The starting design was a helical minibinder of 82 residues, and the modelling found no dependable position for it on its target, a chromo domain-containing protein from a Betaproteobacteria bacterium. All structures and binding outcomes described here were computed, and none was measured.

Target sequence: MFSPCYQLADIKAFKGKGAAHAAQRWVREAQTRLDAVYQEMEALKTRTRSVAGRSFAIEVYRRNRAGDVTVRWRWISGEHCTWEAVAPEVAQMPRVLREFYTEINIEMHTLNAVEASIRCECRRAINLIDLINGPGGRIS

Starting binder: MIEDEMERLFDGARTSRELVQAMWRVRQIFARQGFSVDESIRILEELLARMKDEDSREILALELRAYKRRRRRERRRRRRRR

The two are predicted to dock like this:
Amino acid sequence: MFSPCYQLADIKAFKGKGAAHAAQRWVREAQTRLDAVYQEMEALKTRTRSVAGRSFAIEVYRRNRAGDVTVRWRWISGEHCTWEAVAPEVAQMPRVLREFYTEINIEMHTLNAVEASIRCECRRAINLIDLINGPGGRIS
Amino acid sequence: MIEDEMERLFDGARTSRELVQAMWRVRQIFARQGFSVDESIRILEELLARMKDEDSREILALELRAYKRRRRRERRRRRRRR
Repeated sequence: MFSPCYQLADIKAFKGKGAAHAAQRWVREAQTRLDAVYQEMEALKTRTRSVAGRSFAIEVYRRNRAGDVTVRWRWISGEHCTWEAVAPEVAQMPRVLREFYTEINIEMHTLNAVEASIRCECRRAINLIDLINGPGGRIS
Repeated sequence: MIEDEMERLFDGARTSRELVQAMWRVRQIFARQGFSVDESIRILEELLARMKDEDSREILALELRAYKRRRRRERRRRRRRR
């Protein structure tokens, strides 16, 4: 189903309890999509950890307060690394592995961008709920 | 035959991701069966001999080299044991 983020002129004209329910649905739907992103992030971690003799892999980082989750390259030794740091090693690999890591790197950056976008969406929906339920929610 | 099952894991693998996953599944079979490093090497050599697709051969060769390095380290440790 294709649903634009904003038919909000309609929602703002809609007084009262329907707006709160719509915003709560929005939060739940965004959270569901966010959970799917987290599953894909764990899949990237698993795939990169499955390569025999690897020097680096993707790790999933969870920041505690905001719940931000990102995927990053990390040396097996434990240090953070960037794609630029691992790319020379990737360049020395056989073609199958070069393609694998290159595709994964693009997917990693894509998932981080999508996570951030959906997180912003969740925050906006939550703020709308607070507005509707707070003193500023002048609807009956 | 377990070698036949392993070969079939590569039959549908076209992309780099699928090839890496196929190799990972082979490794999981080794773990379930409890194969030693020497047994794993023998099986990987058999798979490599049977495999015709260049990409599949390349990733099997990589895995085989990793197992041979592991075998060499284990043999060196045994020679240093008291």

Each trial changed the parent sequence, meaning the best binder found up to that point.

## Trial 1: R27A

Binder R27, in helix 2, had no assignable partner because the starting placement was uncertain. Changing it to alanine gave a predicted loss, and the parent sequence was kept. The variant could not be placed reliably either, so no contact explained the result.

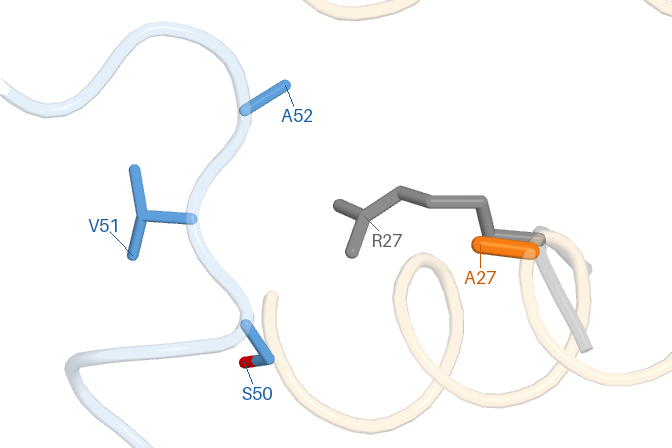
R27A is shown near target S50, V51 and A52, with the old side chain in gray, the new one in orange and target residues in blue. In every panel, a dashed line is a polar contact in that particular model; a bond that most other predictions lack is treated as absent in the text.

## Trial 2: R17T/L19F/Q21D

Three helix 2 residues, none with an established contact, changed together. The variant was predicted to bind better and became the parent sequence. It now had a defined position: binder T17 lay against target R47, binder F19 met target V96, and binder D21 formed a salt bridge with target R47. A charge pair and a hydrophobic contact plausibly anchored the helix, though no single change could be credited.

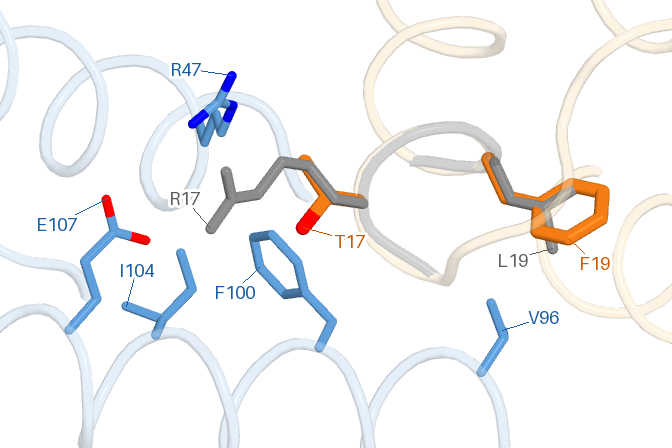
R17T and L19F are shown with target R47, V96, F100, I104 and E107.

## Trial 3: D21A

Alanine replaced binder D21, the salt-bridge partner of target R47. The result was a predicted loss, so D21 stayed. The binder no longer settled convincingly on the target, suggesting that the carboxylate had helped hold it in place.

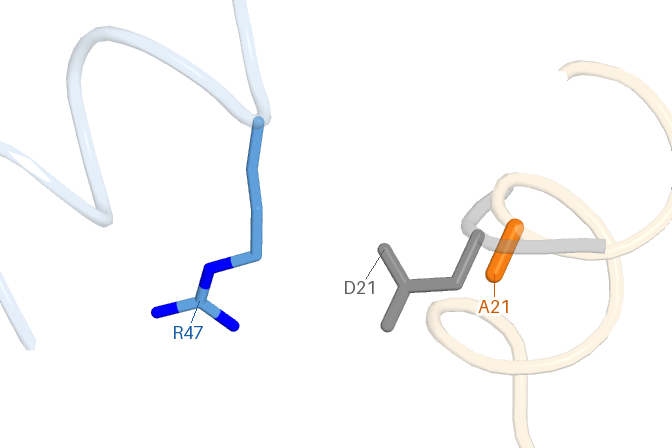
D21A is shown beside target R47.

## Trial 4: R69H

Binder R69, in helix 4, only grazed target G53 before it was changed to histidine. Predicted binding was essentially unchanged, and the parent sequence stood. Histidine found no lasting partner. Elsewhere, binder D21 and W24 gained packing against target R47 and T46 respectively, while binder E58 lost its packing against target P94. Position 69 was probably too peripheral to matter much.

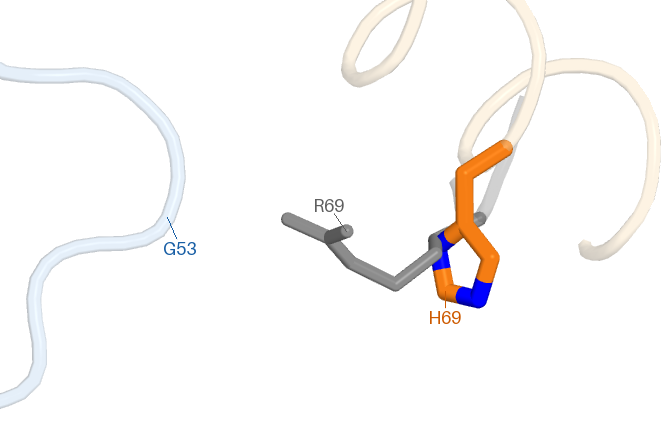
R69H is shown with target G53.

## Trial 5: D21E

Binder D21, paired with target R47, became glutamate, which has the same charge and one more methylene. This variant was predicted to bind worse and was set aside. Its placement was uncertain. Negative charge alone was apparently insufficient, and the shorter reach of aspartate may have suited the pairing.

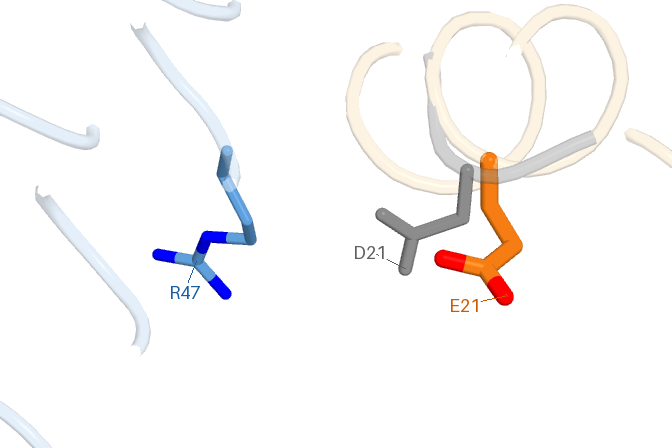
D21E is shown next to target R47.

## Trial 6: S16A

Binder S16, in helix 2, rested against target V96, E99 and F100 and made hydrogen bonds to E99 and the V96 backbone. Replacing it with alanine brought a predicted gain, and the change was carried forward. A16 kept all three packing partners without those hydrogen bonds. The backbone of binder T17 gained a hydrogen bond to target E103, and binder D21 and W24 packed against target R47 and T46 respectively. A methyl group may have suited this partly hydrophobic spot, and alanine also favors helices more than serine does.

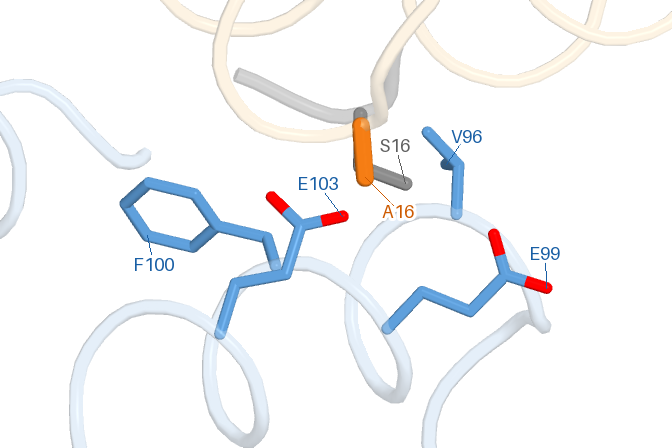
S16A is shown among target V96, E99, F100 and E103.

## Trial 7: L62E

Glutamate replaced binder L62, a helix 4 residue lying against target P94 and L97. A predicted loss followed, and leucine was retained. E62 still reached both partners and binder I59 gained contact with target L97, but the hydrogen bond from the binder T17 backbone to target E103 disappeared. The likely cost was drawing a charged group out of water and onto a nonpolar surface.

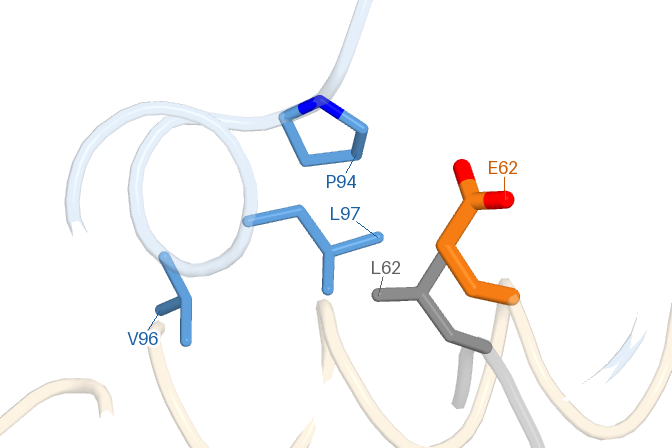
L62E is shown with target P94, V96 and L97.

## Trial 8: D21K

Lysine reversed the charge of binder D21, which both packed against target R47 and formed a salt bridge with it. The variant was predicted to bind far worse and was dropped. No reliable arrangement of the complex remained. Repulsion between lysine and arginine probably compounded the loss of the bridge, consistent with the milder penalties for alanine and glutamate.

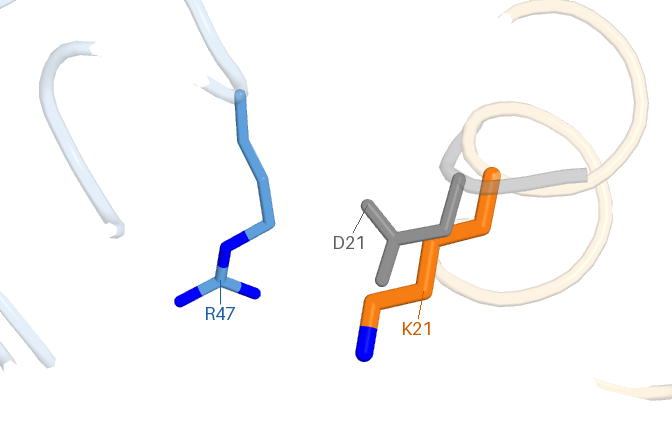
D21K is shown alongside target R47.

## Trial 9: W24A

Binder W24, in helix 2, leaned on target T46 and S50 and was cut back to alanine. This produced a predicted gain and a new parent sequence. A24 only brushed target S50, so the contacts alone did not explain the improvement. Perhaps the bulky indole had hindered the seating of the rest of the helix.

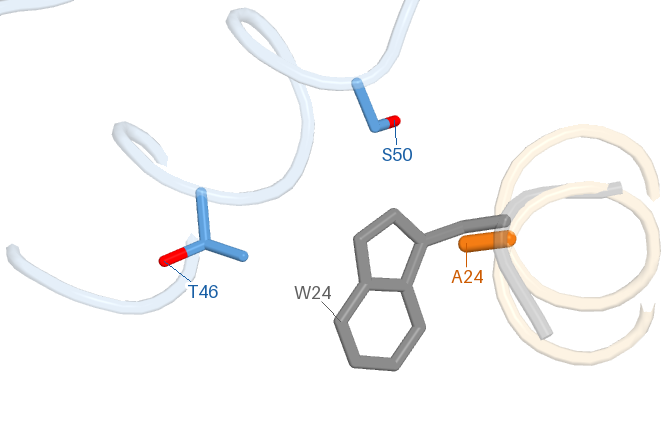
W24A is shown with target T46 and S50.

## Trial 10: M23H

Histidine replaced binder M23, a helix 2 residue with no persistent target contact. The predicted loss was large, and methionine stayed. The variant could not be positioned with confidence. Methionine may have supported the binder's own packing in a way that a rigid, more polar ring could not.

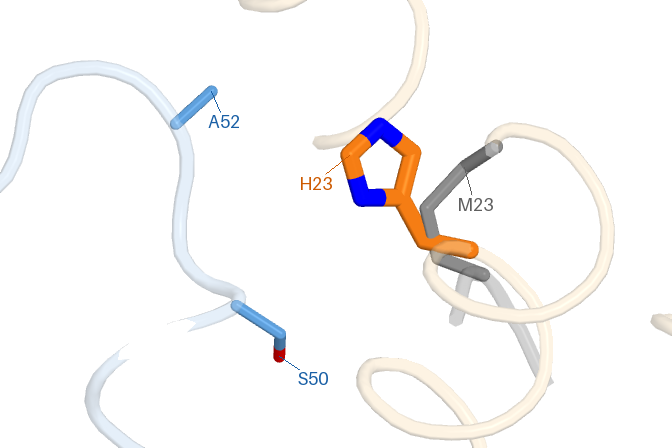
M23H is shown near target S50 and A52.

## Trial 11: E63L

Binder E63, in helix 4, made glancing contact with target A52 and was changed to leucine. Predicted binding stayed about level, so the change was not adopted. L63 touched A52 just as lightly. Binder M23, R27 and E58 gained packing against target V51, A52 and P94 respectively. Meanwhile, binder A16 and T17 lost backbone hydrogen bonds to target E103, and T17 lost contact with target F100. These shifts may have cancelled out.

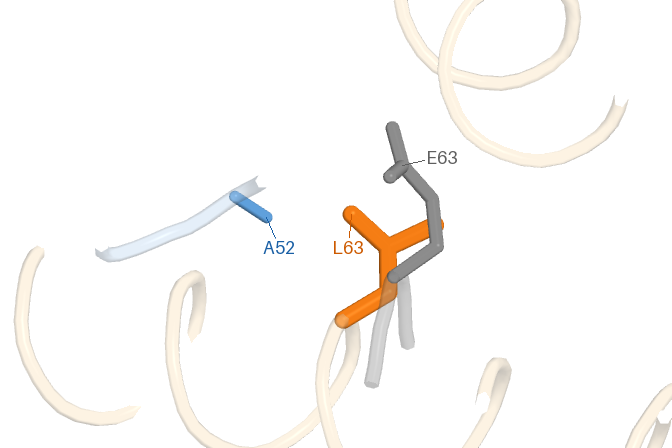
E63L is shown beside target A52.

## Trial 12: L62V

Binder L62, still against target P94 and L97, was shortened to valine. The variant was predicted to bind better and became the parent sequence. V62 kept both partners, leaving no obvious explanation in the contacts. Taken with L62E, the result suggested that this site preferred a compact nonpolar side chain.

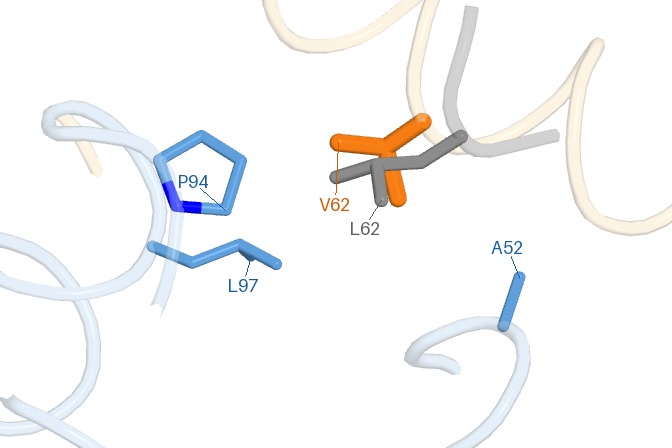
L62V is shown with target A52, P94 and L97.

## Trial 13: M23H

Binder M23 still lacked a regular target partner when histidine was substituted in the parent sequence carrying V62. The outcome was a large predicted loss, and the change was discarded. Placement again became uncertain, in keeping with a possible structural role for methionine.

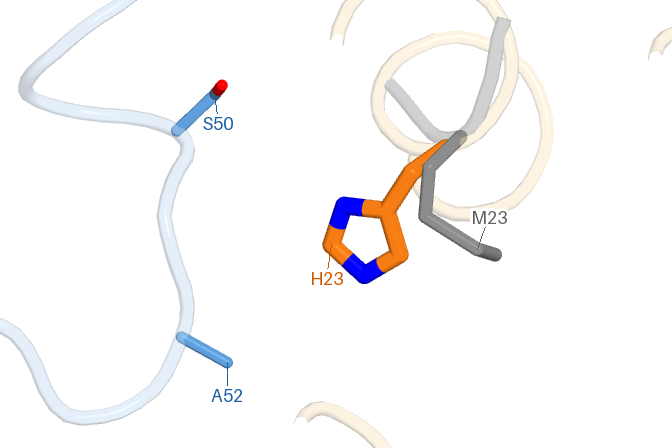
M23H is shown with target S50 and A52.

## Trial 14: E58D

Binder E58, in helix 4, made hydrogen bonds to the backbone of target R95 and V96 and packed against V96. Shortening it to aspartate gave a predicted gain, which was carried forward. D58 lay against target P94 instead. Binder F19 and D55 gained packing against target V96, binder V62 exchanged target P94 for A52, and binder T17 lost its backbone hydrogen bond to target E103. The shorter side chain may have let its neighbors close around V96.

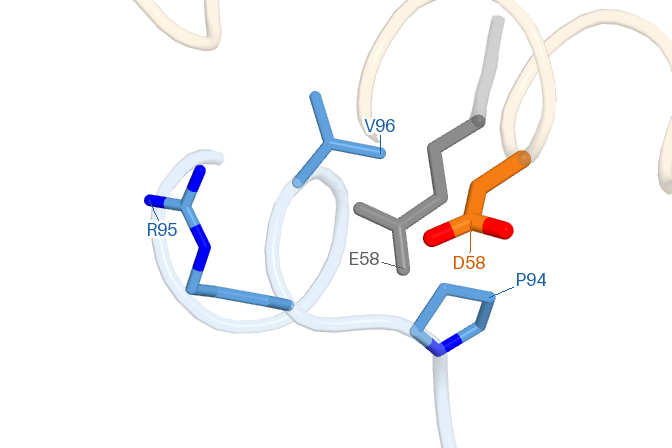
E58D is shown with target P94, R95 and V96.

## Trial 15: T17R

Binder T17, which touched target R47 and hydrogen-bonded to target E103, reverted to the original arginine. The prediction hardly moved, and threonine was kept. R17 formed a salt bridge with target E107 and packed against target R47, bringing two positive charges close together. Attraction and repulsion plausibly offset each other.

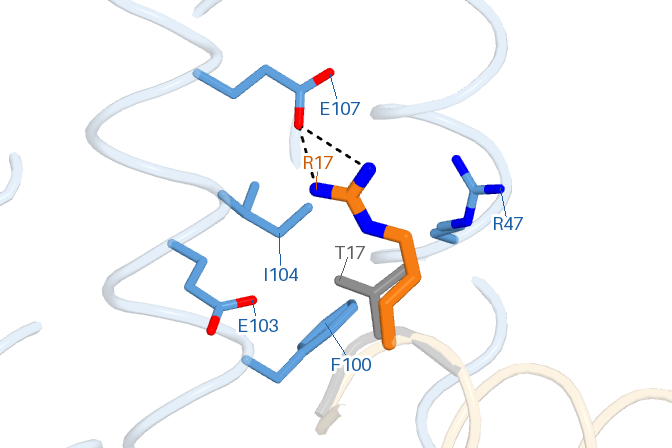
T17R is shown among target R47, F100, E103, I104 and E107.

## Trial 16: M23H

With D58 now in the parent sequence, histidine replaced binder M23, which again had no consistent target contact. The variant was predicted to bind far worse, so methionine remained. This time the binder could be placed, although H23 found no stable partner. Binder I59 lost contact with target V96, binder E63 packed against target A52, and binder R27 approached the similarly charged target R54. These shifts suggested an indirect disturbance of the interface.

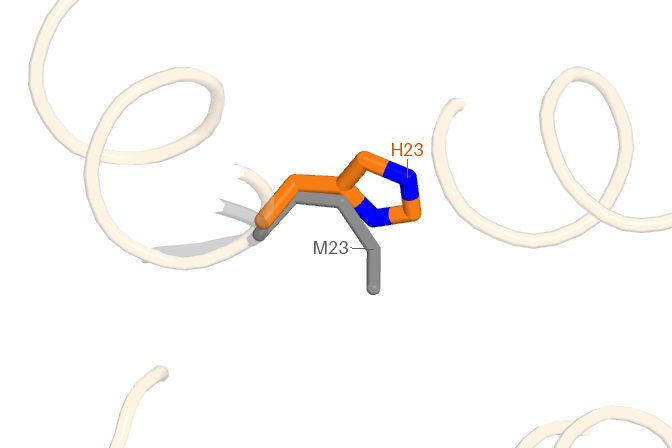
M23H is shown with no target residue close enough to be drawn.

## The final design

The best design came from trial 14 and carried S16A/R17T/L19F/Q21D/W24A/E58D/L62V. It was predicted to bind far better than the starting design, and its interface was modelled with confidence.

Final binder: MIEDEMERLFDGARTATEFVDAMARVRQIFARQGFSVDESIRILEELLARMKDEDSRDILAVELRAYKRRRRRERRRRRRRR

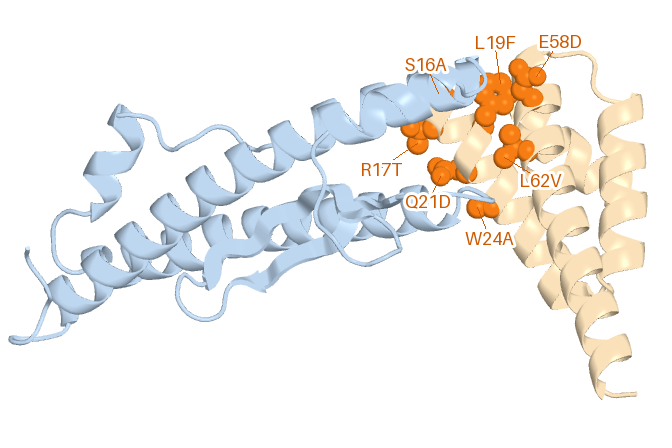
The whole final complex is shown with the target in pale blue, the binder in pale orange and the side chains that differ from the start as orange spheres.

## What the predictions favored

Binder helices 2 and 4 carried the interface. On helix 2, the predictions favored aspartate at position 21 opposite target R47, and a small nonpolar alanine at position 16 against target V96, E99 and F100. Binder F19 and V20 supplied hydrophobic contacts to target V96 and F100 respectively, and binder R27 hydrogen-bonded to the backbone of target S50. Binder position 17 accepted threonine or arginine, while position 24 did better with alanine than with tryptophan.

On helix 4, shorter side chains were favored: aspartate at 58 beside target P94, and valine at 62 against target A52 and L97. Binder D55 formed a salt bridge with target R95, binder I59 covered target V96 and L97, and binder A66 met target A52, although these three binder positions were never varied.

Overall, the predictions favored nonpolar packing around target V96, L97 and F100, flanked by acidic partners for target R47 and R95. The binder changes to avoid were alanine, glutamate and especially lysine at 21, glutamate at 62, and histidine in place of M23, a residue that mattered even without steady contact with the target.